The binder covers a face of an FlhC family transcriptional regulator from Methylobacter, where helices bearing aromatic and aliphatic side chains meet short strands and a scattering of charged residues. The binder is an 88-residue minibinder.

Target sequence: MSQPTLDQYHLALEMLAYKARISVVAKATGLPPALLRREYVRMHQKSPSCGAMKTTPQFFFKKFSRHKEATLFTFFYSLESEPNMCRKLINAYKRYTAYIKAVWRDEPLIDFSDAWFIAGWHDSGDLRLVRCSNCRSVKLVNKDHNLCCVCHF

Starting binder: QKKKVKKEVIKLAEEIIKALEDGHDEAADELIFELLKLMASFSSSSSSSSSSSSSIKVFDYEMLIAFARYLINFIRNNVDDDDDDDDD

Predicted starting complex, target first:
Amino acid sequence: MSQPTLDQYHLALEMLAYKARISVVAKATGLPPALLRREYVRMHQKSPSCGAMKTTPQFFFKKFSRHKEATLFTFFYSLESEPNMCRKLINAYKRYTAYIKAVWRDEPLIDFSDAWFIAGWHDSGDLRLVRCSNCRSVKLVNKDHNLCCVCHF
Amino acid sequence: QKKKVKKEVIKLAEEIIKALEDGHDEAADELIFELLKLMASFSSSSSSSSSSSSSIKVFDYEMLIAFARYLINFIRNNVDDDDDDDDD
Repeated sequence: MSQPTLDQYHLALEMLAYKARISVVAKATGLPPALLRREYVRMHQKSPSCGAMKTTPQFFFKKFSRHKEATLFTFFYSLESEPNMCRKLINAYKRYTAYIKAVWRDEPLIDFSDAWFIAGWHDSGDLRLVRCSNCRSVKLVNKDHNLCCVCHF
Repeated sequence: QKKKVKKEVIKLAEEIIKALEDGHDEAADELIFELLKLMASFSSSSSSSSSSSSSIKVFDYEMLIAFARYLINFIRNNVDDDDDDDDD
């Protein structure tokens, strides 16, 4: 049983501040779920959401609004050169949410737990960023979905 | 406000595209860094920015141009968001 480092503990607190699901934080940091639940309740004065996560790539490809924001987050994530995946994810999510709040809407459509899944799919190669040949913008695709969220081709 | 920010993002994105198309790699990297700094400043009060990570992964230039176009398109082409059909 590994003991948490101070760095892992601080990363977990940042993720909990984004209201990330306990299962996501536990998997990302290796910290015990019971500890994470206590910290979440202390931080938010509410119990964390529980239950199985149903996040799949279809959730993001079904609606252009989600597809657009997933594409934006994924590119910010891919621009981060941080070798620690948790720090990379946190940095990218901060930039993604800052951009959305600055130019679009007060509440981003991609929450932190969604971002964790997207980052994992990108790192595994299941999601890819490619150039759209029609509008020359970037598009987010997988083996089953190749539609551009900008030009709809 | 948002209108001012949108204009600044578009200006930087267009400068990034031009620098990359002209082959001015170092200028483009500086502009990308400036764009990322601009975005980070919106997420907190103006008193401090945490030191950001020191380097950006290298993409080929076509992908960086495509990203800059995406940022512009995200702002200018406010395609009607479908009503969210969130199944809770």

All structures and changes in binding described here come from prediction, not measurement. Each round makes its replacements in the incumbent, the best binder so far, and is judged against it.

## Round 1

Is the binder predicted to bind worse after Lys2 to Tyr, Glu62 to Asp and Leu71 to Arg? Yes, far worse.

No reliable pose emerges. In the incumbent, Lys2 forms a salt bridge with the target's Asp106, Glu62 forms another with its Arg131, and Leu71 lies against its Tyr99. Tyrosine removes a charge, aspartate shortens one's reach, and arginine puts one in a nonpolar contact. The first and last seem the likelier liabilities, but neither is tested alone.

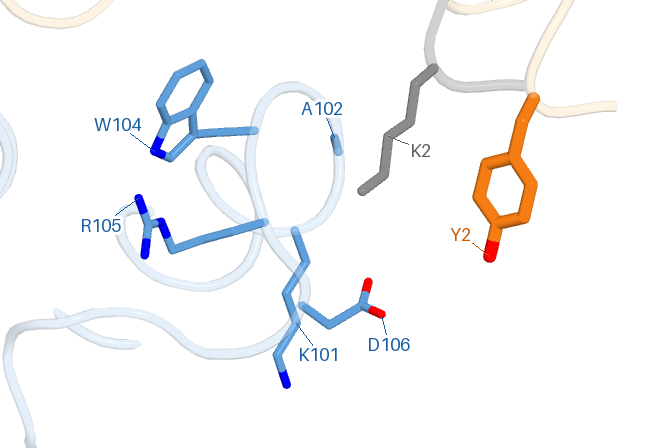
Lys2 to Tyr near target Ala102 and Asp106, laid onto the earlier pose, with the old side chain gray, the new one orange and target residues blue. In every panel, a dashed line is a polar contact in that particular model; the text goes by what most predictions agree on, which may be fewer bonds.

## Round 2

What consequence do Leu36 to Lys, Ile56 to His and Asp81 to Glu have for predicted binding? Hardly any, and the incumbent stays.

Lys36 gives up leucine's packing on target Phe76 and Arg95 but makes a backbone hydrogen bond to Arg95. Position 56 has no steady contact either way, and position 81 only grazes the target. The binder's Asp82 gains hydrogen bonds to target Ser65, perhaps offsetting the lost packing.

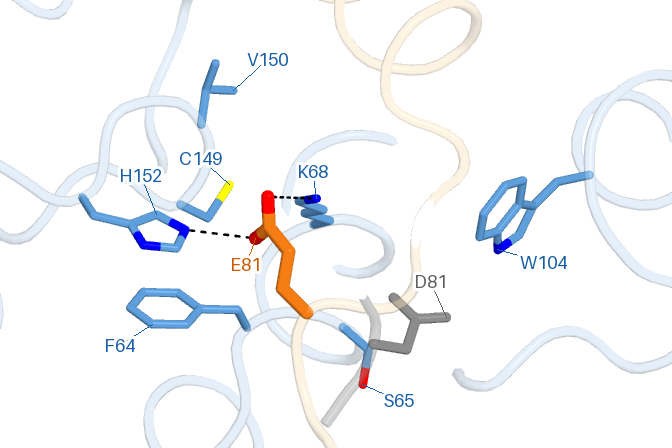
Asp81 to Glu, with target Phe64, Ser65, Lys68 and His152.

## Round 3

Would you expect Ser53 to Leu, Leu71 to Tyr and Ile75 to Pro to loosen the modelled hold? Yes, it loosens greatly.

The variant cannot be placed with confidence. Ser53 only brushes the target, but Leu71 and Ile75, in the binder's third helix, both rest on target Tyr99. A bulky ring may crowd that contact, and proline, lacking a backbone NH, may distort the helix.

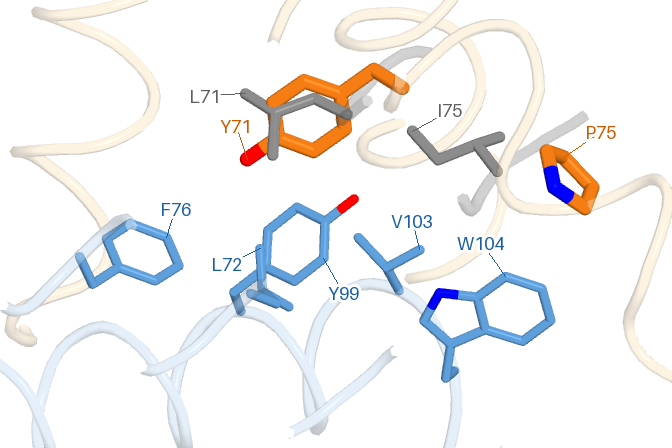
Leu71 to Tyr and Ile75 to Pro, with target Phe76, Tyr99 and Val103.

## Round 4

True or false: Ala66 to Gln and Phe67 to Val change predicted binding very little. False; it deteriorates sharply.

The prediction yields no trustworthy pose. The incumbent's Ala66 sits against target Arg131, Ser137 and Val138, with a backbone hydrogen bond to Val138, while Phe67 meets target Leu72, Phe75 and Phe76. Glutamine may be too long for the first site, and valine too small for the second.

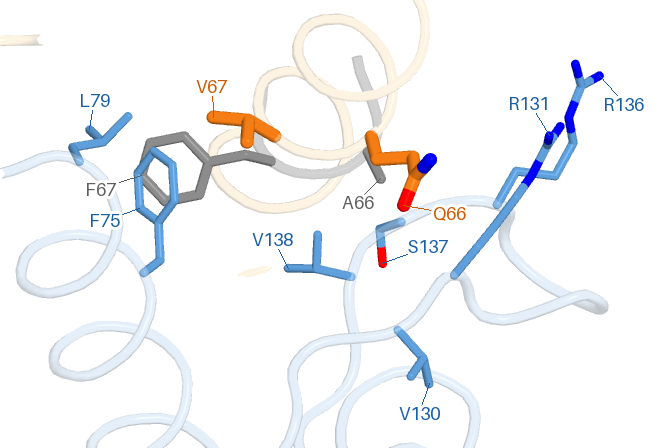
Ala66 to Gln and Phe67 to Val, with target Phe75, Arg131, Ser137 and Val138.

## Round 5

Do Leu36 to Ala, Ser55 to Glu and Phe67 to Tyr make a worse binder in the model? Yes, it binds worse.

Ala36 loses target Phe76, and loop position 55 remains marginal. Tyr67 keeps target Phe75 but leaves Leu72 and Phe76 for Leu79, Leu129 and Val138, hydrogen bonding to Ser78. Its hydroxyl may draw the ring off its original patch, so that two contacts with Phe76 disappear together.

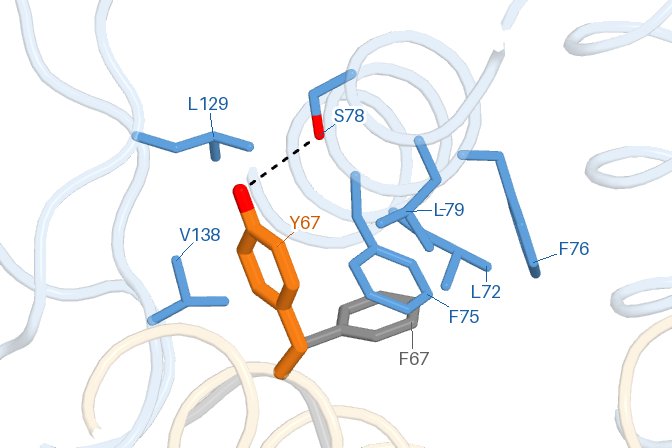
Phe67 to Tyr, with target Leu72, Phe75, Phe76 and Ser78.

## Round 6

What do Phe42 to Arg and Ile75 to Thr do to predicted binding? It becomes stronger, and this variant becomes the incumbent.

Arg42, in the second helix, keeps phenylalanine's contact with target Ala102 but drops Ala98. Thr75 trades packing on target Tyr99 for a hydrogen bond to it and now touches Val103. Threonine offers both a hydroxyl and a methyl, which plausibly suits this mixed site. The binder's Asp81 also gains a salt bridge with target Lys68. Neither replacement can be credited alone.

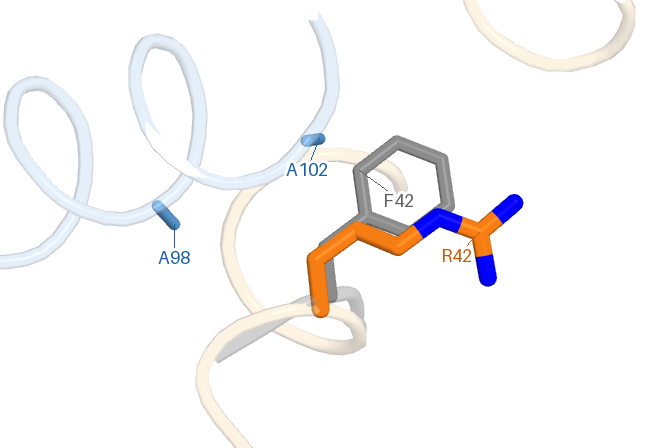
Phe42 to Arg, with target Ala98 and Ala102.

## Round 7

Should Lys6 to Leu, Asp84 to Ala and Asp88 to Gln loosen the predicted hold? Yes, by a wide margin.

Leu6 lies on target Val103 just as lysine does, and the two aspartates in the binder's tail have little or no contact to lose. The binder's Lys2 drops a hydrogen bond to the backbone of target Trp104, but the contacts do not explain so large a decline.

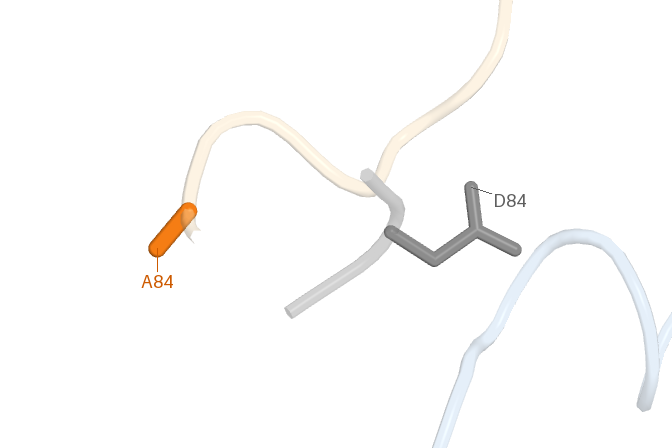
Asp84 to Ala, with the old binder laid onto the new pose and no target residue near enough to draw.

## Round 8

True or false: Glu62 to Asp, Asp81 to Ala and Asp87 to Asn barely alter computed binding. True, so the incumbent remains.

Asp62 still reaches target Arg131 for a salt bridge, making it an unlikely sole cause of the decline in round 1. Ala81 loses the bridge to target Lys68, which appears dispensable. Position 87 has no lasting contact before or after.

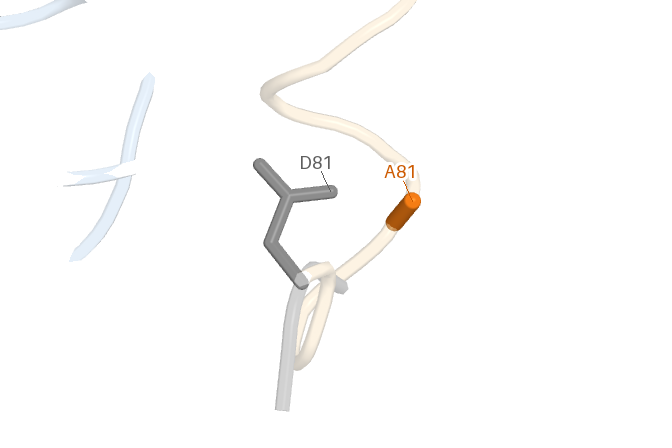
Asp81 to Ala, with the old binder laid onto the new pose and no target residue within drawing range.

## Round 9

Is predicted binding worse after Ala66 to Pro and Asn73 to His? No, it is about the same, and neither is kept.

Pro66 preserves alanine's packing on target Arg131, Ser137 and Val138 and makes a backbone hydrogen bond with Val138, suggesting that a compact ring fits here. His73 touches target Val150 as asparagine does. The binder's Glu62 loses its salt bridge at no evident net cost.

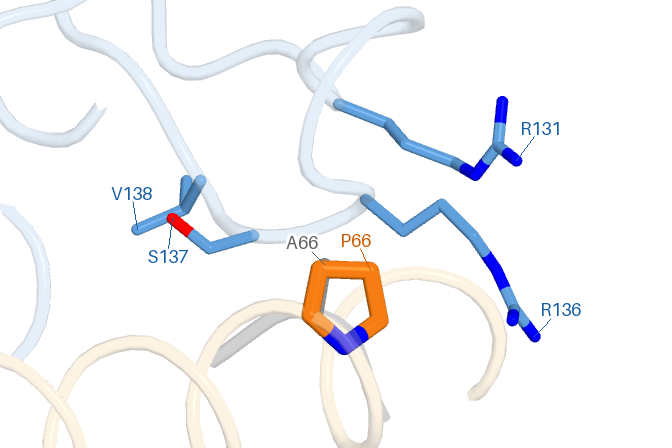
Ala66 to Pro, with target Arg131, Ser137 and Val138.

## Round 10

How do Ala66 to Gly and Asp88 to Glu affect modelled binding? It is essentially unchanged, and the incumbent stands.

With no methyl, Gly66 only skims the target's strands, while position 88 stays clear of the target. The binder's Arg69 no longer sits close to the like charge of target Arg136, which may compensate. Position 66 seems to need compactness more than any particular contact.

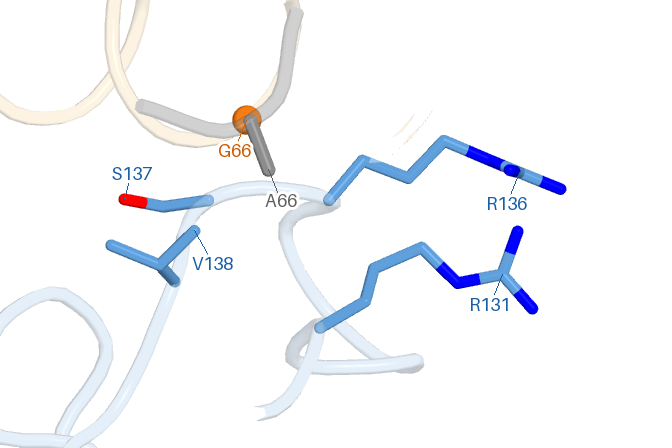
Ala66 to Gly, with target Arg136, Ser137 and Val138.

## Round 11

Would you expect Leu36 to Phe, Leu64 to Met and Tyr70 to Phe to loosen the computed hold? No, they tighten it, and all three carry forward.

Phe36 keeps target Phe76 and exchanges Arg95 for Leu79, a more hydrophobic partner. Position 64 stays peripheral. Phe70 loses tyrosine's hydrogen bonds to target Lys68 and Ser137, yet packs against Lys68 as well as Thr71, Leu72, Val138 and Val150, so this site apparently needs no hydroxyl. The binder's Ser52 and Ser55 gain hydrogen bonds to target Arg95 and Glu80, respectively. The credit cannot be divided among the replacements.

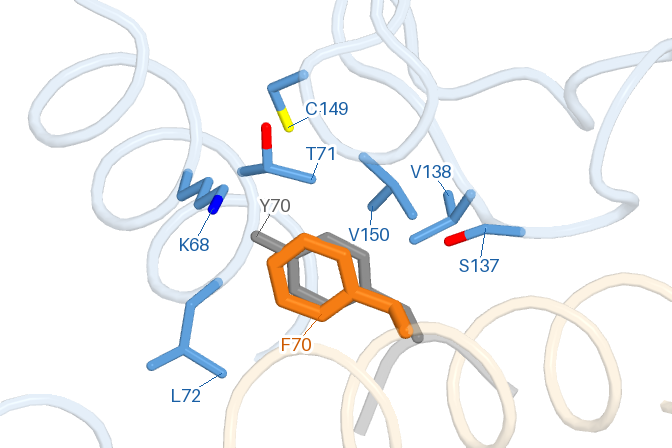
Tyr70 to Phe, with target Lys68, Thr71, Leu72, Val138 and Val150.

## Round 12

True or false: Ala13 to Leu and Ser43 to Ala make little difference to predicted binding. True; the incumbent is retained.

Leu13 extends from the first helix just far enough to graze target Tyr99, with which alanine has no steady contact. Ala43 rests on target Ala98 as serine does, suggesting that the hydroxyl adds little.

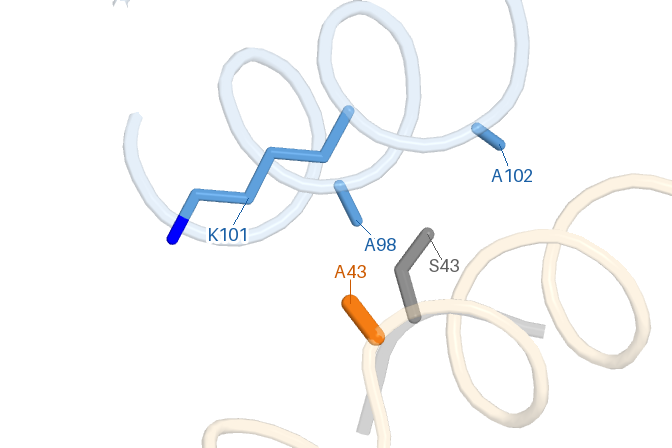
Ser43 to Ala, with target Ala98, Lys101 and Ala102.

## Round 13

Is the binder computed to be worse after Ser52 to Val, Glu62 to Tyr and Asp80 to Glu? Yes, it binds worse.

Glu80 preserves aspartate's salt bridge with target Arg105. Tyr62 loses the bridge to target Arg131, though round 9 tolerates that loss. Val52 drops the backbone hydrogen bond to target Arg95, and nearby Ser55 loses its bonds to target Glu80 and Ser81. An unsettled binder loop is therefore a plausible cause.

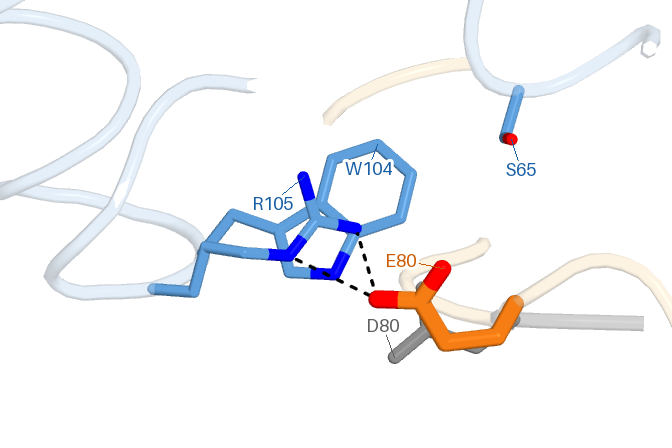
Asp80 to Glu, with target Ser65, Trp104 and Arg105.

## Round 14

What consequence do Met39 to Thr, Met63 to Phe and Asn77 to Glu have for predicted binding? It becomes weaker.

The shorter Thr39 keeps target Tyr99 but swaps Phe76 for Ala102. Phe63 retains methionine's partners, target Phe75, Leu129, Val130 and Arg131, and adds Val138. Glu77 makes only a glancing new contact with target Trp104. Hydrogen bonds from the binder's Ser52 and Ser55 are again lost, which may outweigh the added packing.

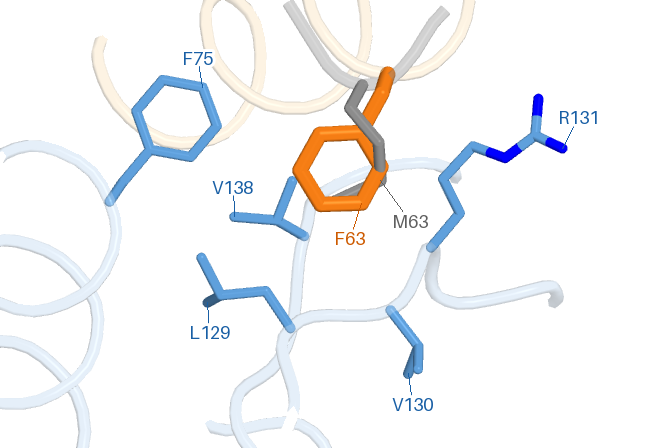
Met63 to Phe, with target Phe75, Leu129, Arg131 and Val138.

## Round 15

Would you expect Ile56 to Arg, Phe70 to Arg and Asp82 to Glu to loosen the modelled hold? Yes, severely.

Ile56, unlike in round 2, now packs on target Leu79 and Arg95, and arginine loses both. Arg70 hydrogen bonds to the backbone of target Val138 but abandons Lys68, Thr71 and Leu72. Position 82 has no stable contact either way. Putting charges in place of two hydrophobic anchors probably explains the decline.

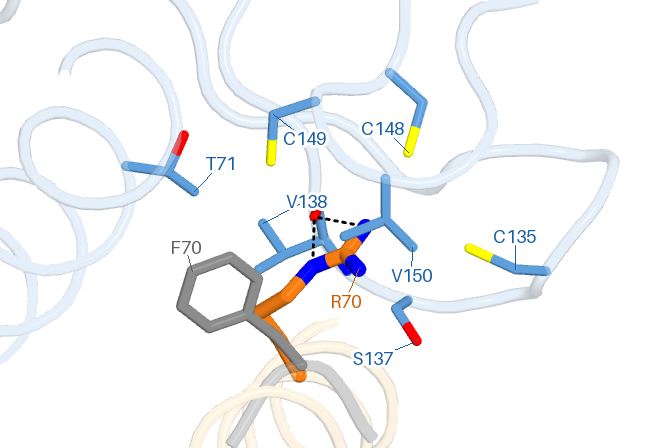
Phe70 to Arg, with target Thr71, Ser137, Val138 and Val150.

## What the target wants

The best design comes from round 11 and carries Leu36 to Phe, Phe42 to Arg, Leu64 to Met, Tyr70 to Phe and Ile75 to Thr. It has a confidently modelled interface and is predicted to bind far better than the starting binder.

Final binder: QKKKVKKEVIKLAEEIIKALEDGHDEAADELIFELFKLMASRSSSSSSSSSSSSSIKVFDYEMMIAFARFLINFTRNNVDDDDDDDDD

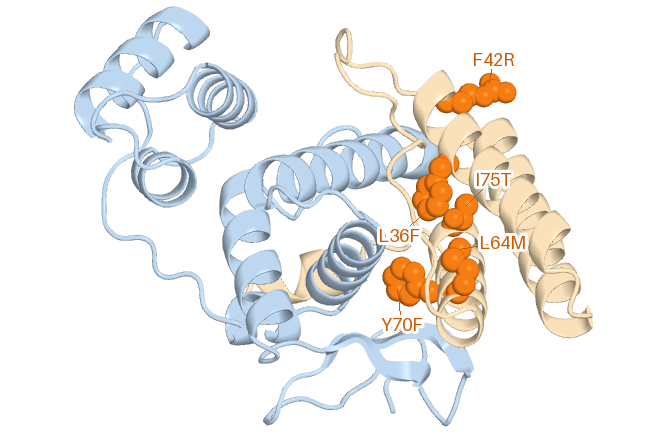
The final complex, with the target pale blue, the binder pale orange and side chains that differ from the start as orange spheres.

The predictions favor a largely hydrophobic third helix, with phenylalanine at 67 against target Leu72, Phe75 and Phe76, phenylalanine at 70 between target Leu72 and Val138, and leucine at 71 on target Tyr99. Phe74, never varied, also packs on Tyr99. Position 66 suits a compact residue, and 75 a small one that can hydrogen bond. Around this core, the favored binder covers target Phe76 and Leu79 with Phe36, Met39 and Ile56, and keeps the hydrogen bonds of Ser52 and Ser55. The salt bridges from binder positions 62 and 81 appear less important.

Since replacements always come in groups, the cautions are inferences: avoid arginine at 56, 70 or 71, a long side chain at 66, valine or tyrosine at 67, tyrosine at 71 and proline at 75.